Scientist: What surface of the target does the binder cover?

Colleague: A patch of helices and loops on a bacterial uracil-DNA glycosylase-like domain-containing protein, where lysines and arginines mingle with acidic, polar and hydrophobic residues. All structures and outcomes here are a structural model's predictions, plausible but never measured.

Scientist: The target sequence is: MRTLPDHLRKGMKLVIGGCNPSVSSVRVGHYYAGRGNEFWPILYESGVVPEPFDYHDDRRVIEFGIGLTDLVKRPTKGVEELKREDFAEGRIVLSQKLEEFAPHVVAFNGKLTYEQFAQRRCKYGIQKELLYGARVYVLPSTSGANNKFKNEKLLHFRKLAKLVAKVEKTREVQAN

The starting nanobody, numbered sequentially rather than by an antibody scheme, is: EVQLVESGGGLVQAGGSLRLSCVASGIIPTNPKQAWYRQPPGNERDWVATIDDDDTDYADSVKGRFTVSRDNAKNTLYLQMNSLEPEDTATYYCWDSWDFIWGQGTLVTVSS

Modelled complex:
Amino acid sequence: MRTLPDHLRKGMKLVIGGCNPSVSSVRVGHYYAGRGNEFWPILYESGVVPEPFDYHDDRRVIEFGIGLTDLVKRPTKGVEELKREDFAEGRIVLSQKLEEFAPHVVAFNGKLTYEQFAQRRCKYGIQKELLYGARVYVLPSTSGANNKFKNEKLLHFRKLAKLVAKVEKTREVQAN
Amino acid sequence: EVQLVESGGGLVQAGGSLRLSCVASGIIPTNPKQAWYRQPPGNERDWVATIDDDDTDYADSVKGRFTVSRDNAKNTLYLQMNSLEPEDTATYYCWDSWDFIWGQGTLVTVSS
């Protein structure tokens, strides 16, 4: 099955996990390449990355300590085409990746993504429980052409940027 | 095992109203993401409306005419459809994001 490869390295400051790749993103071969997807503009506007990127730059985020992966690797047109077994398999595989690569912060792109991973309801924002030692942030989904909630999405990505900066600062103090 | 059963479809004249219901059997968490989709004859299934916690969203073609709501005590999702047009003719399905399941659908036919 053709899909998007993970962009992961051990000890990254941030890994962002989506629900699953879209068919269009897989055809193009880049993360968040769907028409109308707000991911890349918001990532820059929020300060998560220091440069304006588009989807062609998806492999370059690793230069800034940022990884990309998905909970489910099977591509679909929409998440409603996924099945329970996709998520059952995805939970096992993603858990193994997060344990192995040990990111400092994990962000889930979409409340549905985290809820399916953790098997519980959640609210957006910082989660109380750690995940293999990582702080967890739940983001509003960036998929779709509807800009109804763009300001709320940007607010959460800014909070994520602040969380990542705080975690990295704490680690620098403890290492010194 | 959770199952979803839609009801309330039927034949209605243009300009009329219908209220669809989707009853969930079994245990579901409070306020999951739930949605209505519709499949016009001979066409693909289209998104209509979503409710997630208290947030609602609608396809442009139904904004101002359709309202999604739910009653957690009855495990029931509703779609109030007003000012119906012949283009609204479709089989309407409810969908639940917790179990990733669909109902069997209820047919709405809007005559001109």

I'm thinking about Asn31 to His, Trp95 to Tyr and Ser97 to Val for the binder. Worth it?

Colleague: Probably not; binding is predicted to fall sharply. In the starting design, Trp95 rests on target Glu80 and Ser97 on target Leu112, while Asn31 and Ser97 make backbone hydrogen bonds to target Arg121 and Gln116, respectively. The mutant cannot be placed reliably, so the cause is unclear.

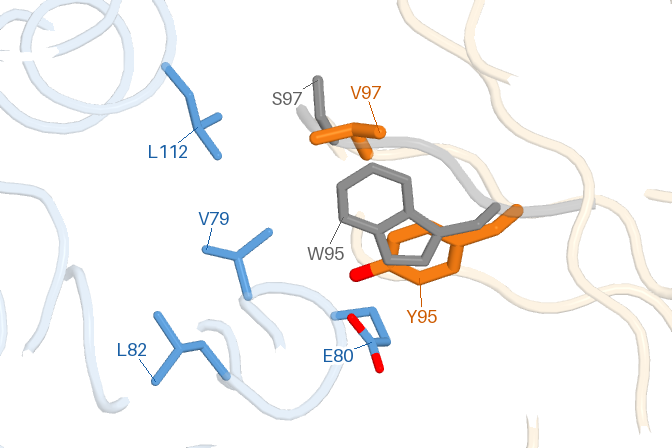
Trp95 to Tyr and Ser97 to Val near target Glu80 and Leu112, with old side chains gray, new ones orange and target residues blue. Each close-up shows one of several predicted models, with close polar atoms joined by dashes; the discussion ignores those that don't recur across predictions.

Scientist: Consider Thr56 to Leu, Trp95 to Arg and Phe100 to Tyr. Does that raise, lower or preserve binding?

Colleague: It lowers predicted binding greatly, leaving no trustworthy pose. Thr56 originally makes a backbone hydrogen bond to target Lys148, and Phe100, in CDR3, nestles among target Leu82, Phe87, Leu112 and Gln116. A hydroxyl may suit that largely oily site poorly, though losing Trp95's broad ring could matter as much.

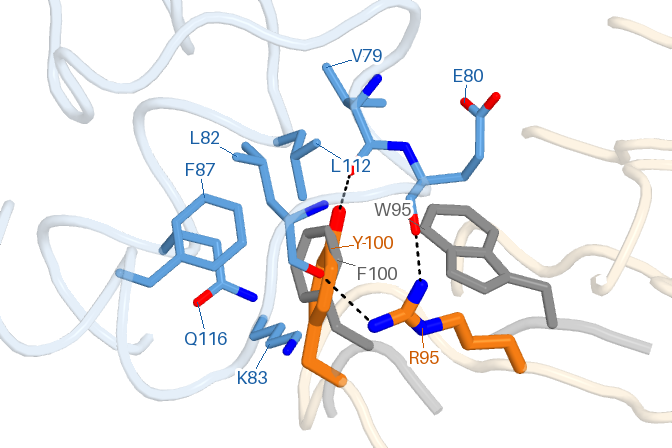
Phe100 to Tyr and Trp95 to Arg near target Glu80, Leu82 and Phe87.

Scientist: Is the mutant with Pro32 to Arg, Asp52 to Glu and Trp95 to Asp worse at binding than the running best?

Colleague: Yes, it is predicted to be far worse. Before the change, Pro32 grazes target Arg121 and Asp52 forms a salt bridge with target Lys111. The new pose is uncertain, but Arg32 near target Arg121 and Asp95 near target Glu80 could both bring like charges together.

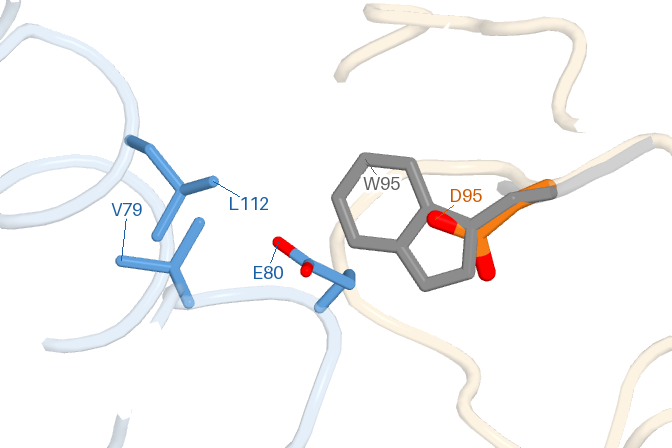
Trp95 to Asp, overlaid on the earlier pose, near target Val79, Glu80 and Leu112.

Scientist: Would Thr30 to Arg, Asp53 to Trp and Phe100 to His be worth making?

Colleague: Probably not; a large loss is predicted. In CDR2, Asp53 forms salt bridges with target Lys111, Arg121 and Lys123, whereas tryptophan merely lies against Arg121. Arg30 loses threonine's backbone hydrogen bond to that arginine, and His100 puts a more polar ring against target Phe87 and Leu112. Any of these could contribute.

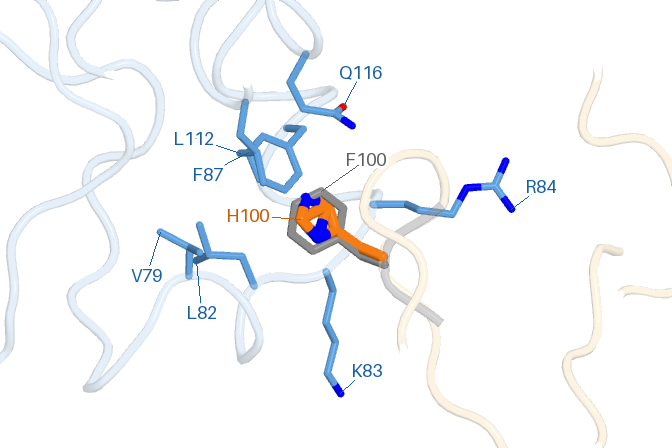
Phe100 to His near target Lys83, Phe87 and Leu112.

Scientist: Take Asn31 to Ser with Asp52 to Thr. Does binding rise, fall or hold?

Colleague: It is predicted to fall, so the starting design remains the running best. Ser31 loses the backbone hydrogen bond to target Arg121, and neither Thr52 nor its neighbor Asp53 now pairs with target Lys111. Binder Asp54 picks up that lysine and Asp55 reaches target Lys148, apparently without making up the difference.

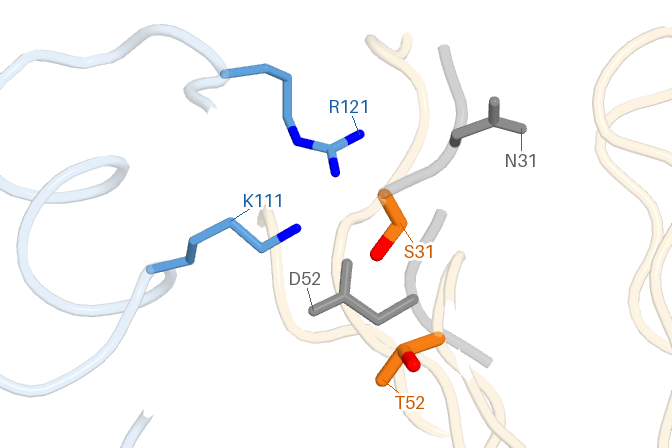
Asp52 to Thr and Asn31 to Ser near target Lys111 and Arg121.

Scientist: Does Asp57 to Gly with Phe100 to Ile bind worse than the running best?

Colleague: No, it is predicted to bind better, and becomes the running best. Gly57 gives up a hydrogen bond to target Asn146. Ile100 stays against target Phe87 and Gln116, trading Leu82 and Leu112 for Lys83 and Arg84, whose long carbon stems can accommodate a hydrophobic neighbor. Binder Asp55 also gains a salt bridge to target Lys148, and Asp99 a backbone hydrogen bond to target Arg84. Neither substitution can be credited alone.

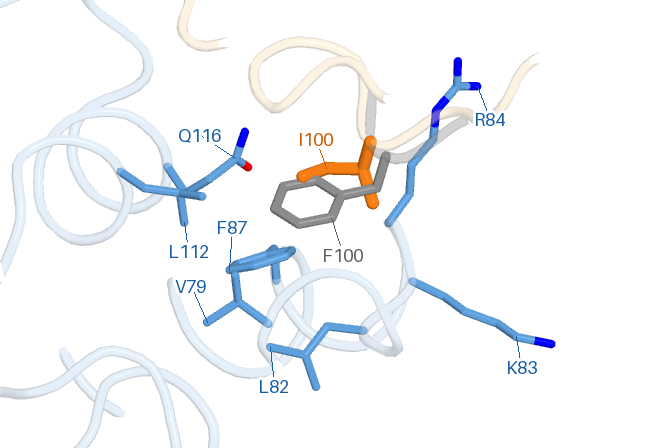
Phe100 to Ile near target Lys83, Arg84, Phe87 and Gln116.

Scientist: I'm thinking about Asp53 to Leu, Tyr58 to His and Ala59 to Ile. Worth it?

Colleague: Probably not; weaker binding is expected. Leucine is close to aspartate in size but cannot keep its salt bridges to target Lys111 and Arg121, a likely cost. His58 also loses tyrosine's backbone hydrogen bond to target Asn147. Position 59 makes no lasting contact either way.

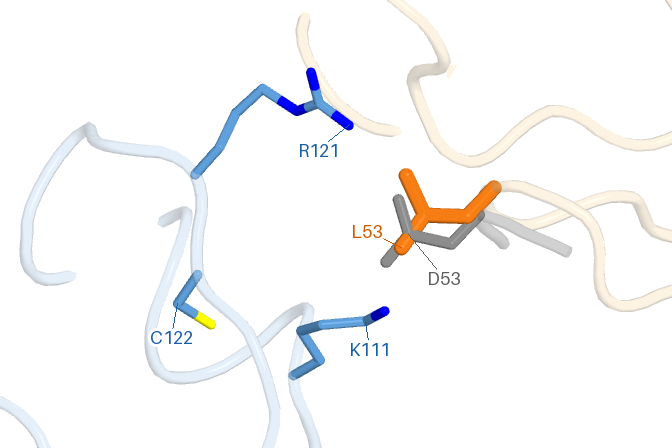
Asp53 to Leu near target Lys111 and Arg121.

Scientist: Consider Thr30 to Met and Tyr58 to Trp. Do they raise, lower or preserve binding?

Colleague: They roughly preserve predicted binding, and are not kept. Met30 only brushes target Arg121, losing the hydrogen bond, while Trp58 retains the backbone bond to target Asn147. Such bonds need no particular side chain, provided the loop stays in place.

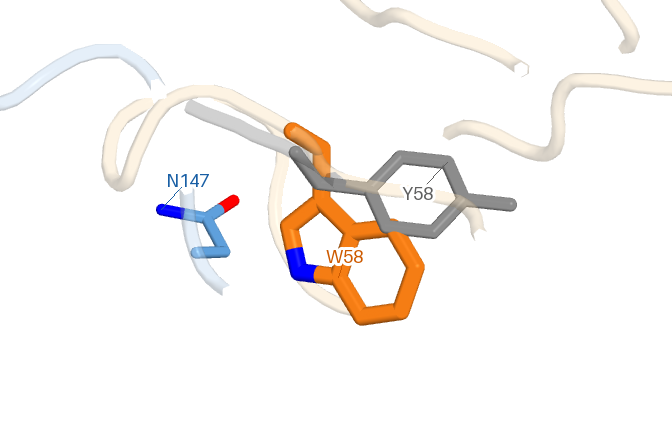
Tyr58 to Trp beside target Asn147.

Scientist: Is the mutant with Ser97 to Tyr, Ile100 to Glu and Ile101 to Gln worse than the running best?

Colleague: Yes, its predicted binding is far worse, with no dependable pose. Tyrosine may be too bulky where serine fits against target Leu112, and glutamate puts a charge where isoleucine meets target Phe87. Ile101 has only a glancing contact with target Arg84 to lose.

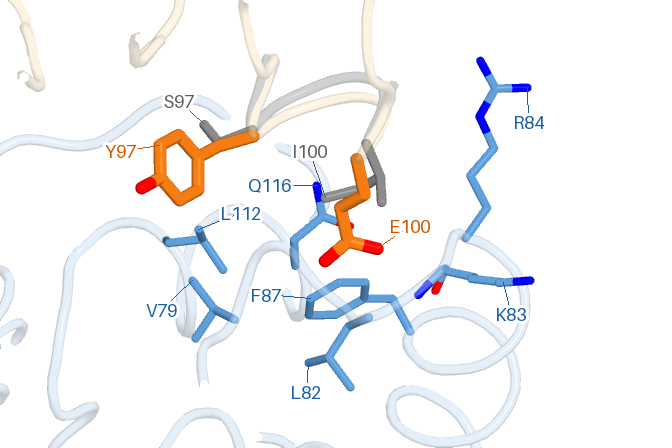
Ile100 to Glu and Ser97 to Tyr, overlaid on the earlier pose, near target Phe87, Leu112 and Gln116.

Scientist: What about Thr30 to Gln, Lys33 to Arg and Ile100 to Met? Worth it?

Colleague: Probably, yes. A gain in binding is predicted, and all three carry forward. In CDR1, Gln30 keeps the backbone hydrogen bond to target Arg121, and Arg33 settles against target Leu112, which lysine hardly reaches. Flexible, hydrophobic Met100 exchanges target Gln116 for Leu82 while keeping Lys83, Arg84 and Phe87. Better packing may explain the shared gain, despite binder Asp99 losing its backbone bond to target Arg84.

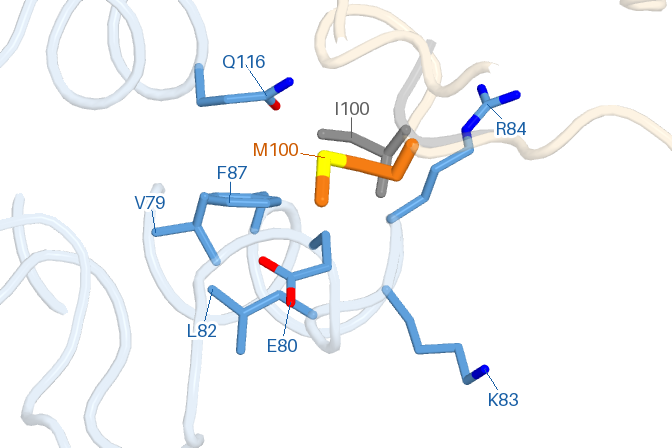
Ile100 to Met near target Leu82, Lys83, Arg84 and Phe87.

Scientist: Take Ser97 to Ile with Asp99 to Arg. Is binding raised, lowered or preserved?

Colleague: Greatly lowered, in the prediction. Ile97 still meets target Leu112 but loses the backbone hydrogen bond to target Gln116. Arg99 gains a backbone bond to target Arg84, though both are positively charged. Farther off, binder Asp53 loses its salt bridge to target Arg121, suggesting that the disturbance spreads beyond CDR3.

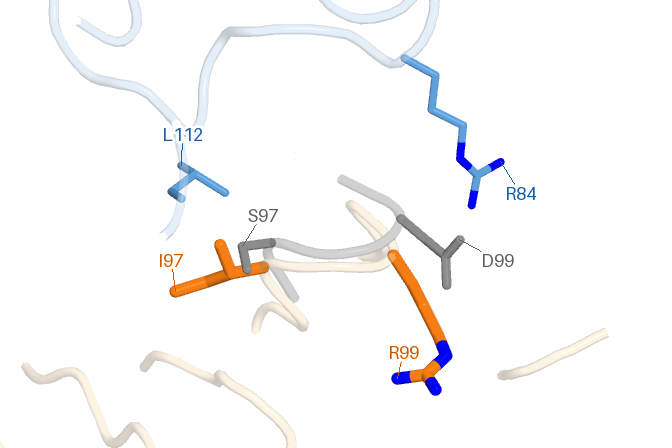
Ser97 to Ile and Asp99 to Arg near target Arg84 and Leu112.

Scientist: Is Asp52 to Glu with Gly57 to Asn worse than the running best?

Colleague: No, predicted binding is about equivalent, and the running best stands. The longer Glu52 gives up salt bridges to target Lys111 and Arg121 and approaches the like-charged target Glu115. Asn57 skims target Asn146, where glycine skims Asn147. These contacts don't explain why the mutant holds level.

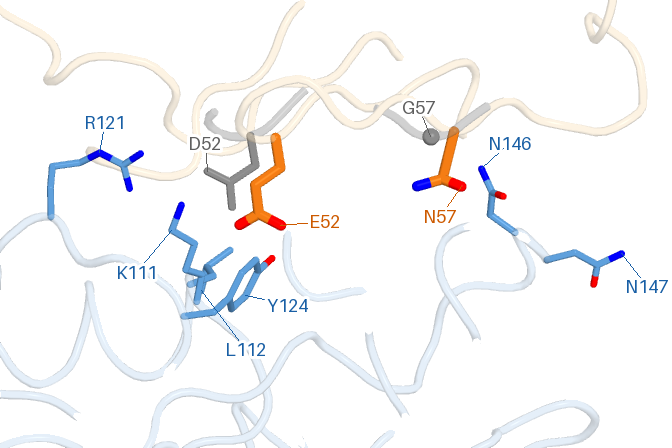
Asp52 to Glu and Gly57 to Asn near target Lys111, Arg121 and Asn146.

Scientist: Would Pro32 to Val together with Asp52 to Glu and Gly57 to Asn be worthwhile?

Colleague: Probably, yes. Stronger binding is predicted, making this the running best. Val32 presses against target Arg121, which proline only grazes. Asn57 now rests on target Asn147, and framework Trp102 gains a hydrogen bond to the backbone of target Glu80, although Glu52 remains near target Glu115. Only valine distinguishes this mutant from the previous one, so it earns the credit in this background, perhaps through closer packing or by freeing the loop from proline's constraint.

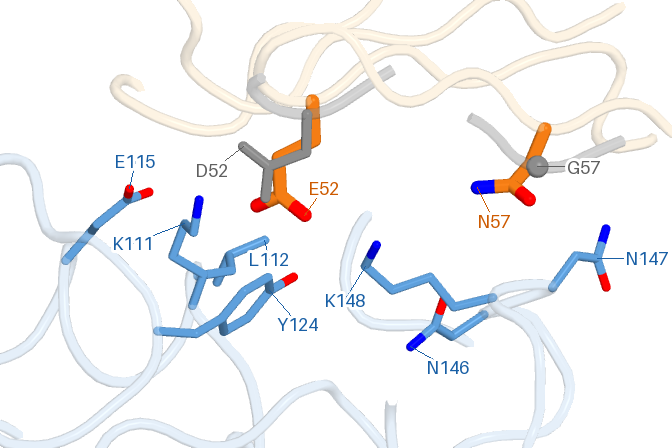
Asp52 to Glu and Gly57 to Asn near target Lys111, Glu115 and Asn147.

Scientist: Consider Arg33 to Glu, Trp95 to Ser and Ser97 to Tyr. Does binding rise, fall or hold?

Colleague: It is predicted to fall steeply, and no convincing pose emerges. Serine probably cannot replace tryptophan's broad surface against target Glu80. Meanwhile, a charge reversal at 33 and a bulky ring at 97 could both upset the packing against target Leu112.

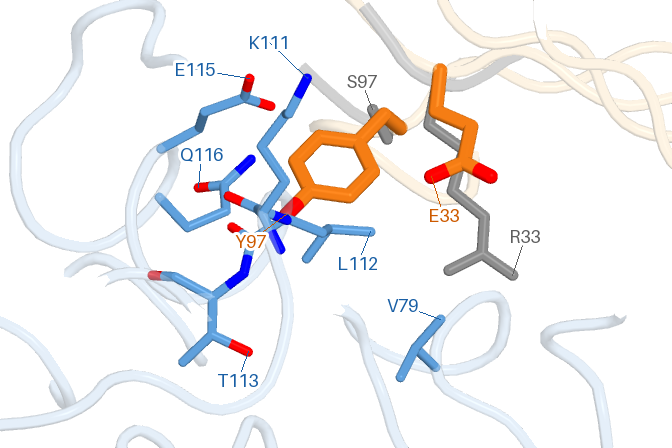
Ser97 to Tyr and Arg33 to Glu, overlaid on the earlier pose, near target Leu112, Glu115 and Gln116.

Scientist: Is the mutant with Gln30 to Leu, Asp53 to Gln and Tyr58 to Gln worse than the running best?

Colleague: Yes, much weaker binding is expected. Leu30 keeps the backbone bond to target Arg121, and Gln58 loses only a faint contact with target Asn147. Neutral Gln53, however, replaces salt bridges to target Lys111 and Arg121 with a hydrogen bond to the lysine. That lost charge is a plausible cause, though binder Asp55 also ends up near the like-charged target Glu152.

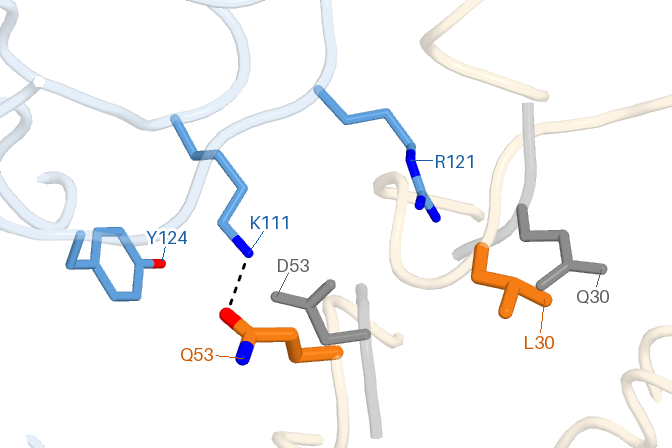
Asp53 to Gln and Gln30 to Leu near target Lys111 and Arg121.

Scientist: Which design comes out best overall?

Colleague: The one that differs from the start by Thr30 to Gln, Pro32 to Val, Lys33 to Arg, Asp52 to Glu, Asp57 to Asn and Phe100 to Met. It is predicted to bind far better than the start, with a confidently modelled interface.

Its sequence is: EVQLVESGGGLVQAGGSLRLSCVASGIIPQNVRQAWYRQPPGNERDWVATIEDDDTNYADSVKGRFTVSRDNAKNTLYLQMNSLEPEDTATYYCWDSWDMIWGQGTLVTVSS

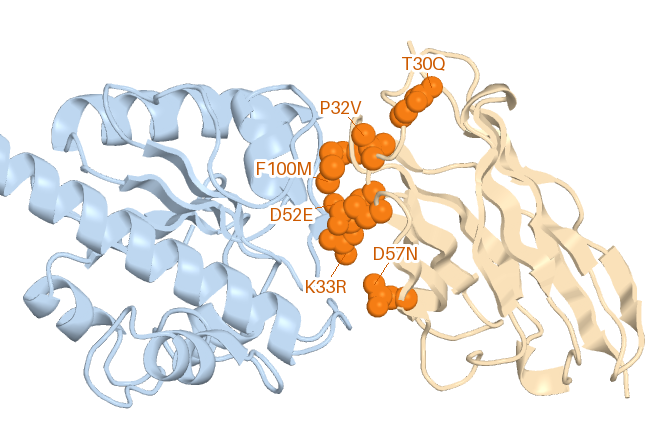
The final complex, with the target pale blue, the binder pale orange and side chains that differ from the start as orange spheres.

Scientist: So what does this target want from a binder?

Colleague: The predictions favor an acid at binder position 53, facing target Lys111 and Arg121, and a hydrophobic side chain such as methionine or isoleucine at 100, against target Phe87. They favor valine at 32 against target Arg121, alongside backbone hydrogen bonds from CDR1. The best design also has Arg33 on target Leu112, the broad Trp95 on target Glu80 and the small Ser97 by target Leu112 and Gln116. Binder positions 30 and 57 appear more tolerant.

They argue against neutralizing Asp53, replacing Trp95, enlarging Ser97 or putting a polar or charged group at 100. Every mutant doing so is predicted to bind worse, though each carries other substitutions too, so these warnings rest on recurring patterns rather than isolated effects.